# Mutations in a minibinder against an Immunity MXAN-0049 domain protein

The target was an Immunity MXAN-0049 protein domain-containing protein from Zoogloeaceae, possibly a single domain of it.

Target sequence: MSRLIDPNGAGLYAVSHFMTEFKTGHRFDADFVPPLVVQLDPELPNGKLPTFFESPAWIGTRSFHATLLAAGVANVEASPVEMHDDVNNRVIHDYLLLNIVGRVACVDMARSEIRSLGDGMNIIDRLVIDPARVPDLDLFVADEDTDCMIVSERLQRHIAAAGYGDIRFESLD

Starting binder sequence: MKYYEIRSSNGQYTDETRIYDKIQRIYFLNGKREALKKLKEEVREKAKKDKRFSYLLDILKIILGE

Predicted complex (target, then binder):
Amino acid sequence: MSRLIDPNGAGLYAVSHFMTEFKTGHRFDADFVPPLVVQLDPELPNGKLPTFFESPAWIGTRSFHATLLAAGVANVEASPVEMHDDVNNRVIHDYLLLNIVGRVACVDMARSEIRSLGDGMNIIDRLVIDPARVPDLDLFVADEDTDCMIVSERLQRHIAAAGYGDIRFESLD
Amino acid sequence: MKYYEIRSSNGQYTDETRIYDKIQRIYFLNGKREALKKLKEEVREKAKKDKRFSYLLDILKIILGE
Repeated sequence: MSRLIDPNGAGLYAVSHFMTEFKTGHRFDADFVPPLVVQLDPELPNGKLPTFFESPAWIGTRSFHATLLAAGVANVEASPVEMHDDVNNRVIHDYLLLNIVGRVACVDMARSEIRSLGDGMNIIDRLVIDPARVPDLDLFVADEDTDCMIVSERLQRHIAAAGYGDIRFESLD
Repeated sequence: MKYYEIRSSNGQYTDETRIYDKIQRIYFLNGKREALKKLKEEVREKAKKDKRFSYLLDILKIILGE
């Protein structure tokens, strides 16, 4: 199982470059200077690399980005990534930072399963949304939890047809 | 219209890693280190009776450098 870490951080204390939020639902900050530099965790087995990583940001293959473009998705900002693979002494350039520009307040708080952390912070264990709150968008993040990347059924079908073997879709009913 | 959360099923991401990333982004970006210390004490008490909070306590210890 492959994991990305901050090459300048101290392992589990990865507070450096990843403190800049890339899961905001907004355009890149004007101060952002690409490329985003990440490292494959050398202490985990280097298995087959995934179609996309979910941490520290949405980092997906150029093929996955092309699939989104072919589906008519227009609200993704793509930026170069340098992925360091120190075990194999290489730098991987096949991945892009995928910044989703679209933030929708859509979580059905009454039907979702949530653990409160206090101070208005929640962990959503089971995500349920209210479709009536979603505008005409196929790809967006939830305003209530921008770590949740949401696709319409139309886009889900298009991605599934592309035949990626490592993508799952969880119903938000 | 139906909607789905899209997830990687062959990646590094686990429930613990996702929670770690959320806490780290929210608290450190907002300068809330003292709030994290308070939260850790509350989670410690909850973890005595509910194991779902024990791994959250471990994540908070890591983030706080303890």

All structures and binding effects described here came from computation, with no experimental measurement.

## Design 1: D21S and I62F

Combining D21S in the binder's first helix with I62F in its third left predicted affinity essentially unchanged, and the starting design remained the incumbent. Binder D21 had hydrogen-bonded to target S55, whereas serine lay against target M19. At position 62, phenylalanine exchanged contact with target L12 for target Y13. These may have been even trades, although neither mutation was tested alone.

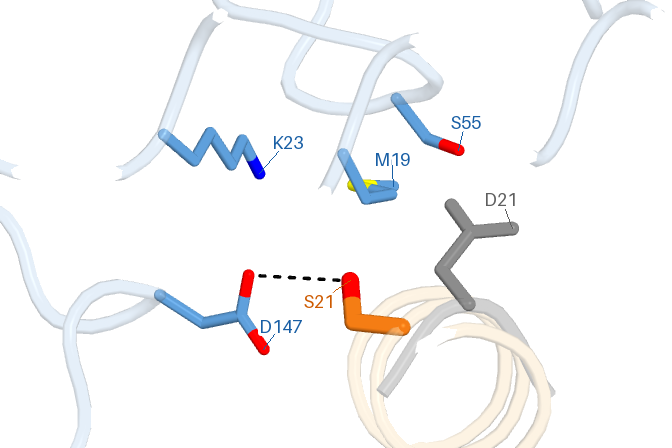
D21S near target M19, K23, S55 and D147, with the old side chain gray, the new one orange and target residues blue. Each close-up shows one of several predicted models, with close polar atoms joined by dashes; the text counts only contacts that most of the models share.

## Design 2: R25K and F53Y

R25K in the first helix and F53Y in the third made no appreciable difference to predicted affinity and were not retained. Arginine had formed salt bridges with target E21 and D147, while lysine only grazed target T146. Tyrosine reached target R115 from a previously unengaged position. That contact, or relief of the repulsion between binder R25 and target K23, may have offset the lost bridges.

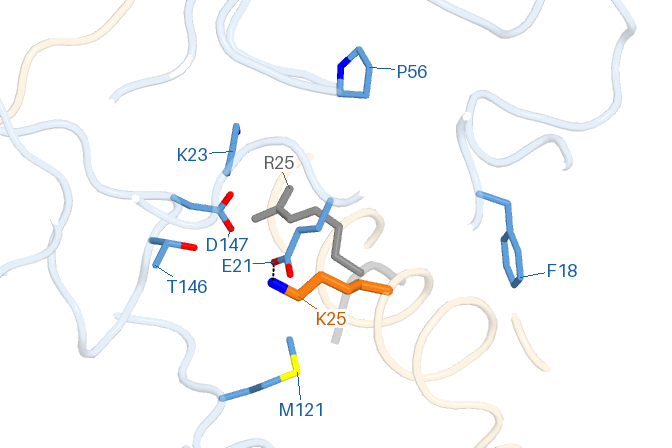
R25K among target residues including E21, K23, T146 and D147.

## Design 3: Y3R and L56V

With Y3R in the binder's strand and L56V in its third helix, predicted affinity decreased sharply, and the pair was discarded. Binder Y3 had rested on a largely hydrophobic surface comprising target I129, P131, V134, F140, I150 and S152, whereas binder L56 had no stable target contact. The variant could not be placed reliably on the target. Burying a charge in place of an aromatic ring was the likelier cause, but L56V could also have disturbed the binder's fold.

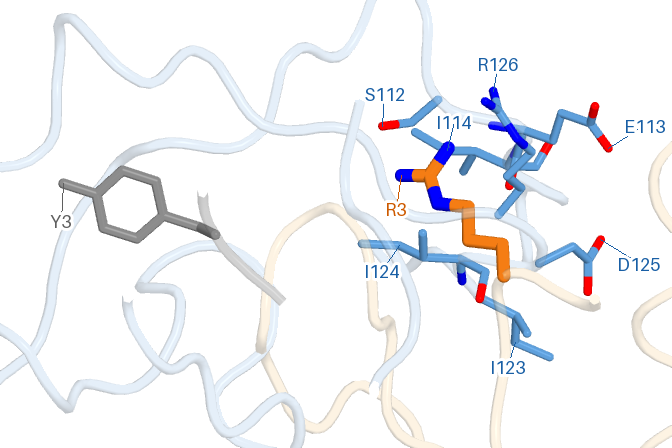
Y3R, with the variant superimposed on the earlier design's pose and target S112 to I114 and I123 to R126 drawn.

## Design 4: D21Q

Predicted affinity held steady with D21Q, so the incumbent stood. Glutamine preserved the hydrogen bond from the first helix to target S55, suggesting that this interaction did not require a negative charge.

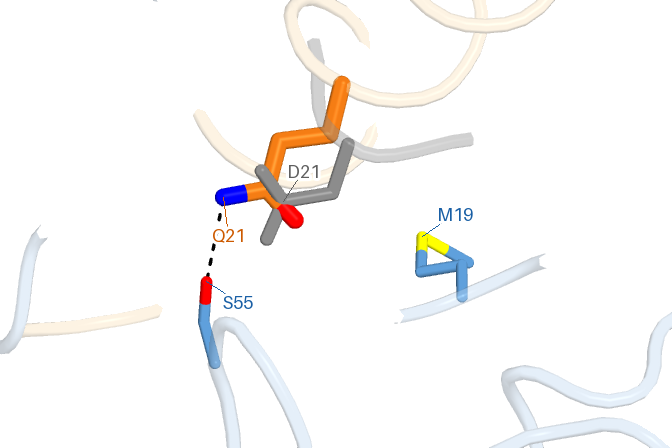
D21Q beside target M19 and S55.

## Design 5: S8V and Q24I

The strand mutation S8V and the first-helix mutation Q24I together increased predicted affinity, producing a new incumbent. Valine gave up serine's hydrogen bond to the backbone of target F52 but still packed against that residue. Its own backbone bonded to target R168 as well as E54. Isoleucine lost glutamine's contact with target V15, while binder R18, Y20 and K32 gained packing against target D147, L4 and M121, respectively. Valine favors strand conformations and may have steadied this segment, though this comparison could not apportion the gain.

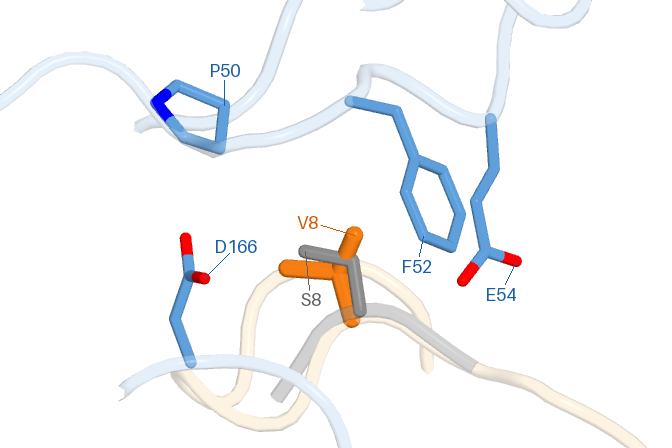
S8V near target P50, F52, E54 and D166.

## Design 6: V8S

Reverting the strand position alone, through V8S, decreased predicted affinity, and valine was kept. The restored serine contacted target E54 but neither packed against target F52 nor recovered the bond to its backbone. The backbone bond to target R168 also disappeared. Valine was thus preferred in this background, perhaps because it engaged F52 where this serine did not.

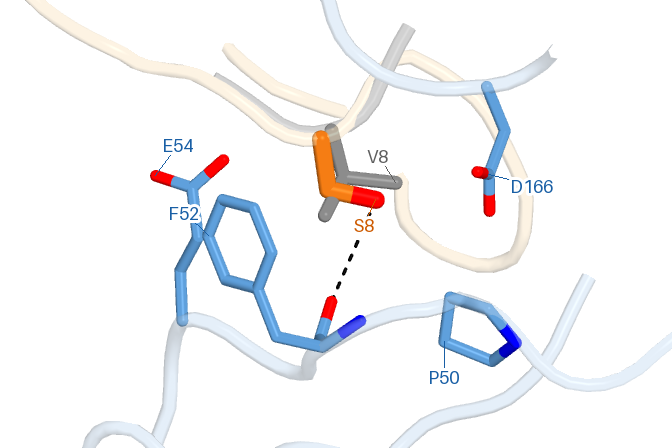
V8S near target P50, F52, E54 and D166.

## Design 7: V8Y and E16W

Predicted affinity decreased when V8Y in the strand accompanied E16W in the first helix, and both were dropped. Tyrosine lay against target P50 and D166, abandoning target F52 and the backbone bond to R168. The ring was plausibly too large for valine's place. Binder position 16 had no consistent target contact with either side chain, although an indirect effect remained possible.

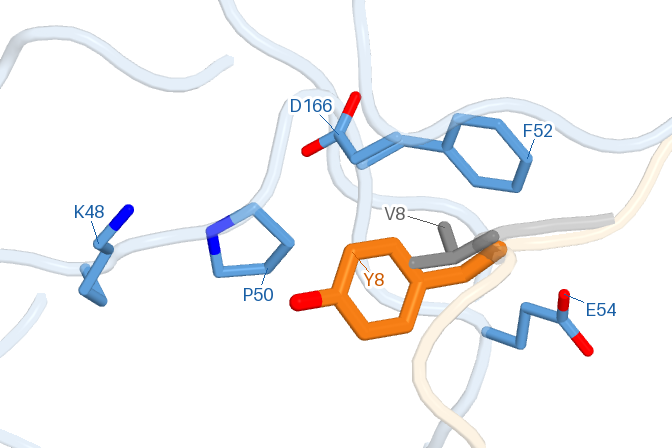
V8Y with target K48, P50, F52, E54 and D166.

## Design 8: K2Q

K2Q, just before the binder's strand, had little effect on predicted affinity and was not adopted. Glutamine retained lysine's packing and backbone bond with target E153 and added hydrogen bonds to target S171 and D173. Such bonds near a chain end may bring little benefit because they compete with water.

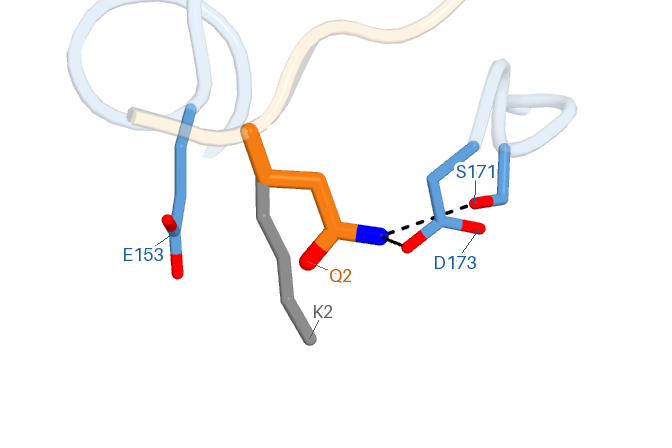
K2Q beside target E153, S171 and D173.

## Design 9: S9E and E16Y

Pairing S9E, in the loop after the strand, with E16Y in the first helix decreased predicted affinity, leaving the incumbent in place. Glutamate kept the backbone pairing with target D166 but lost serine's side-chain bond to that backbone and its packing against target R168. The binder also shifted on the target. Placing an acid beside D166 may have been unfavorable, but a contribution from tyrosine, which made no lasting target contact, could not be excluded.

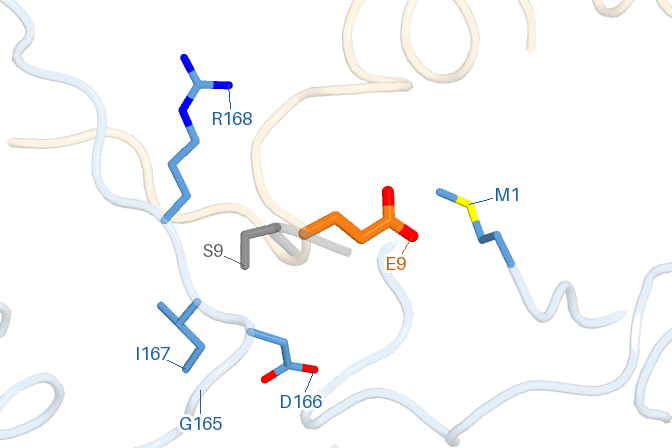
S9E near target M1, G165, D166, I167 and R168.

## Design 10: S9I and Y13H

The loop mutations S9I and Y13H decreased predicted affinity and were set aside. Isoleucine packed against target D166 and R168 but, like glutamate, lacked serine's side-chain bond to the D166 backbone. Binder Y13 had contacted target A10, F53, E54 and S55, whereas the smaller histidine found no steady partner. Either loss could have accounted for the result.

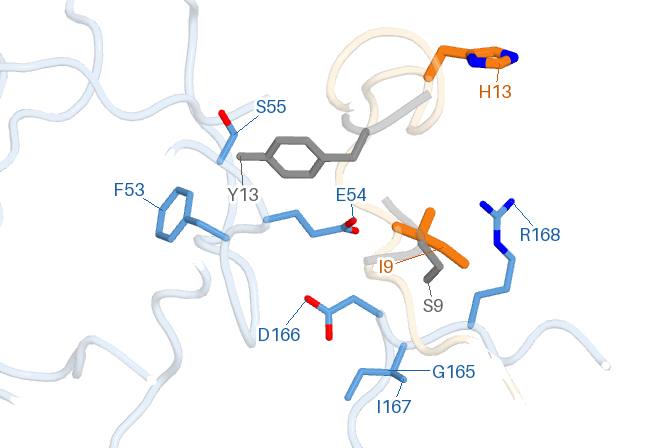
S9I and Y13H with target F53 to S55 and G165 to R168.

## Design 11: L29I

Predicted affinity decreased with L29I in the first helix, so leucine stayed. It had packed against target M19 and E21, which isoleucine scarcely reached. Branching closer to the backbone probably shortened the side chain's reach and suited the helix less well.

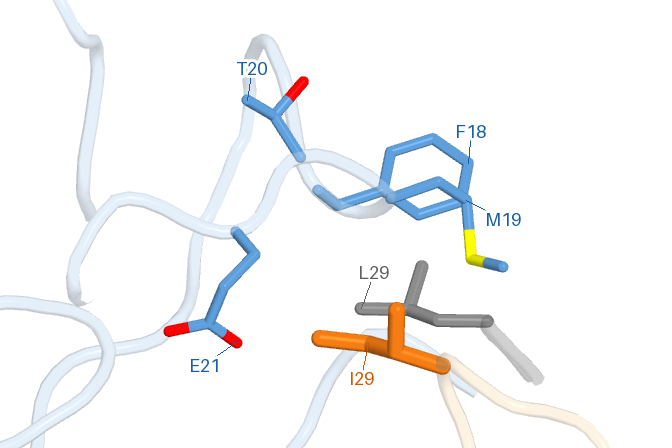
L29I facing target F18, M19, T20 and E21.

## Design 12: D21N

D21N decreased predicted affinity and was not carried forward. Asparagine maintained the first helix's bond to target S55, added one to the backbone of target E54, and packed against target M19 and D147. Meanwhile, binder R18 lost its hold on target D147, and binder Y20 left target L4. The local contacts did not explain the decrease, and charge removal alone seemed insufficient, since serine and glutamine had been tolerated in the starting background.

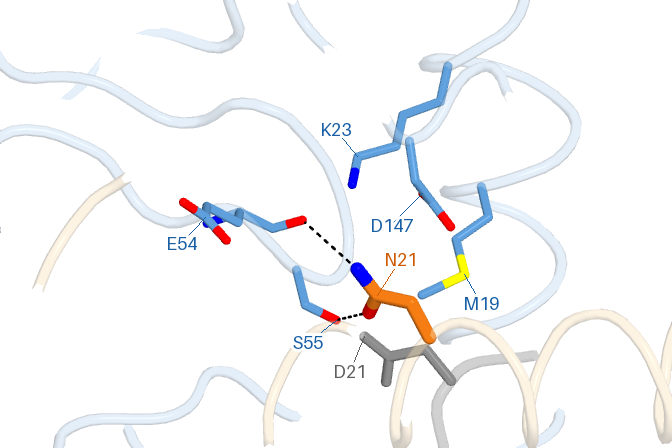
D21N among target M19, K23, E54, S55 and D147.

## Design 13: T17L

With T17L in the first helix, predicted affinity increased, and this design became the incumbent. Threonine had only brushed target D6, and leucine made no persistent target contact, so the effect was presumably indirect. The binder shifted: its D15 formed a salt bridge with target R168, and its I6 and I19 reached target I159 and I123, respectively. Other contacts lapsed, including the side-chain bond from binder S9 to the target D166 backbone. Leucine's greater helical propensity may have favored the new arrangement.

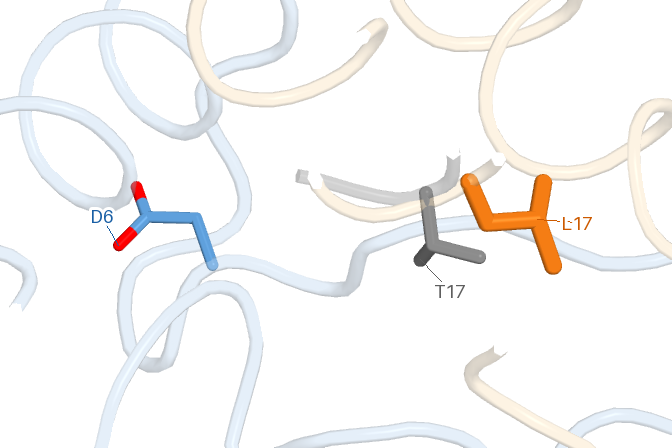
T17L near target D6.

## Design 14: I19E and I24Q

The first-helix pair I19E and I24Q left predicted affinity about level, and the incumbent was retained. Glutamate replaced hydrophobic packing against target I123 with a salt bridge to target R115, but also approached the like-charged target D125. Attraction and repulsion may have roughly balanced. At binder position 24, glutamine lost isoleucine's marginal contact with target M19.

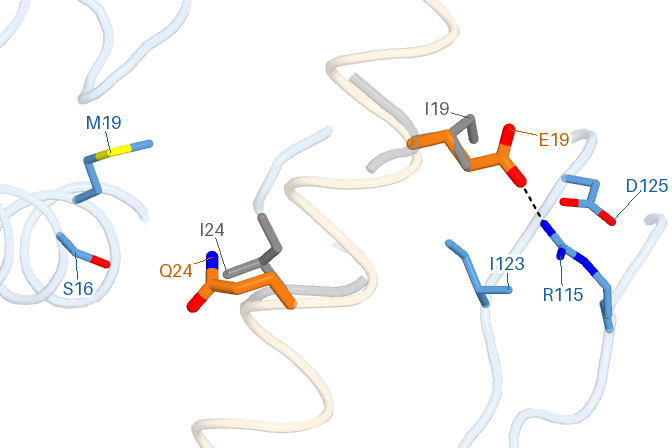
I19E and I24Q with target S16, M19, R115, I123 and D125.

## Design 15: K51F

Introducing K51F into the third helix decreased predicted affinity, and lysine was kept. Both side chains made only glancing contact with target E43, so packing offered little explanation. The mutation may have removed a longer-range attraction to that acid or left a hydrophobic ring exposed.

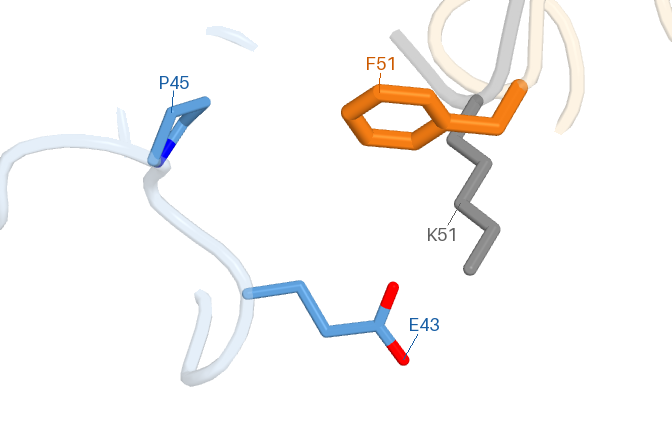
K51F near target E43 and P45.

## Design 16: V8S and I19E

Predicted affinity increased when V8S in the strand was combined with I19E in the first helix, and the pair entered the incumbent. Unlike in design 6, serine packed against target F52 and hydrogen-bonded to target D166 and the backbones of target T51 and F52. Neighboring binder N10 gained a bond to the target K48 backbone. Glutamate again exchanged target I123 for a salt bridge with R115, close to D125. The shift accompanying T17L may have given serine better partners, but neither mutation was isolated in this background.

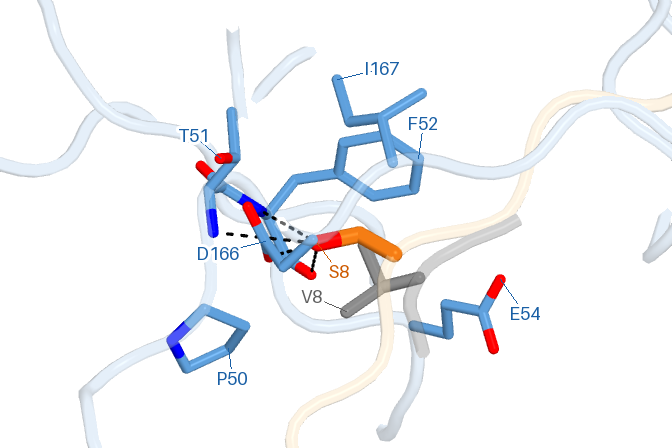
V8S with target P50, T51, F52, E54, D166 and I167.

## Design 17: I6L

The strand mutation I6L produced no clear change in predicted affinity, and isoleucine was retained. Leucine preserved the backbone pairing with target M149 and packing against target F52, M149, V151, I167 and F169, while losing F64 and I159. This hydrophobic pocket apparently accommodated either isomer.

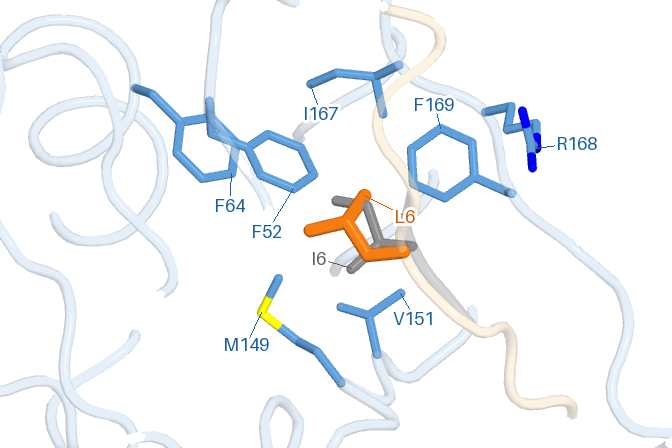
I6L among target F52, F64, M149, V151, I167, R168 and F169.

## The resulting binder

Design 16 was the best overall, with a confidently modelled interface and a large increase in predicted affinity over the start. It carried T17L, I19E and Q24I, position 8 having returned to serine.

Final binder sequence: MKYYEIRSSNGQYTDELREYDKIIRIYFLNGKREALKKLKEEVREKAKKDKRFSYLLDILKIILGE

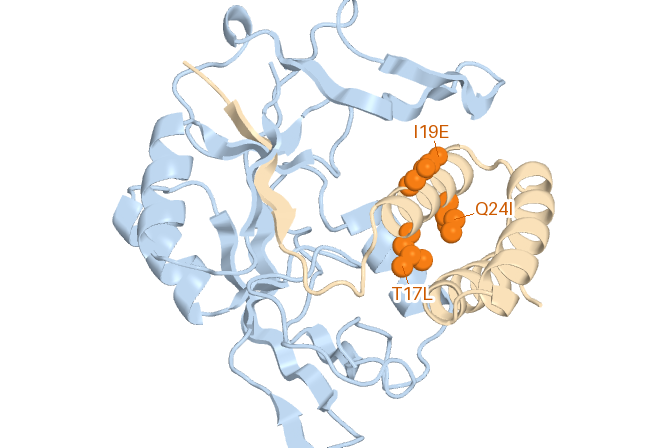
The final complex, with the target pale blue, the binder pale orange and side chains differing from the start shown as orange spheres.

## What the predictions favored

The modelled interface centered on binder residues 2 to 9, whose backbone paired with target M149, V151, E153, D166, R168, E170 and L172. The predictions favored keeping aromatic Y3 on the surface around target F140 and I150, aromatic Y4 against target F169, and isoleucine or leucine at binder position 6. Position 8 suited a small side chain engaging target F52, with serine or valine preferred according to context. Binder S9 and Y13 were best left in place, although they were changed only in paired mutations.

In the binder's first helix, the favored combination was L17, E19 facing target R115, D21 bonded to target S55, I24 and L29. Binder K22 and R25 complemented target D145 and D147, while binder I23, I26 and Y27 covered the hydrophobic patch of target L117, M121 and I123.

The predictions argued against isoleucine at binder position 29, asparagine at 21 and phenylalanine at 51, and, less conclusively, against a charge at 3 or a bulky ring at 8. Additional hydrogen bonds alone did not ensure higher predicted affinity.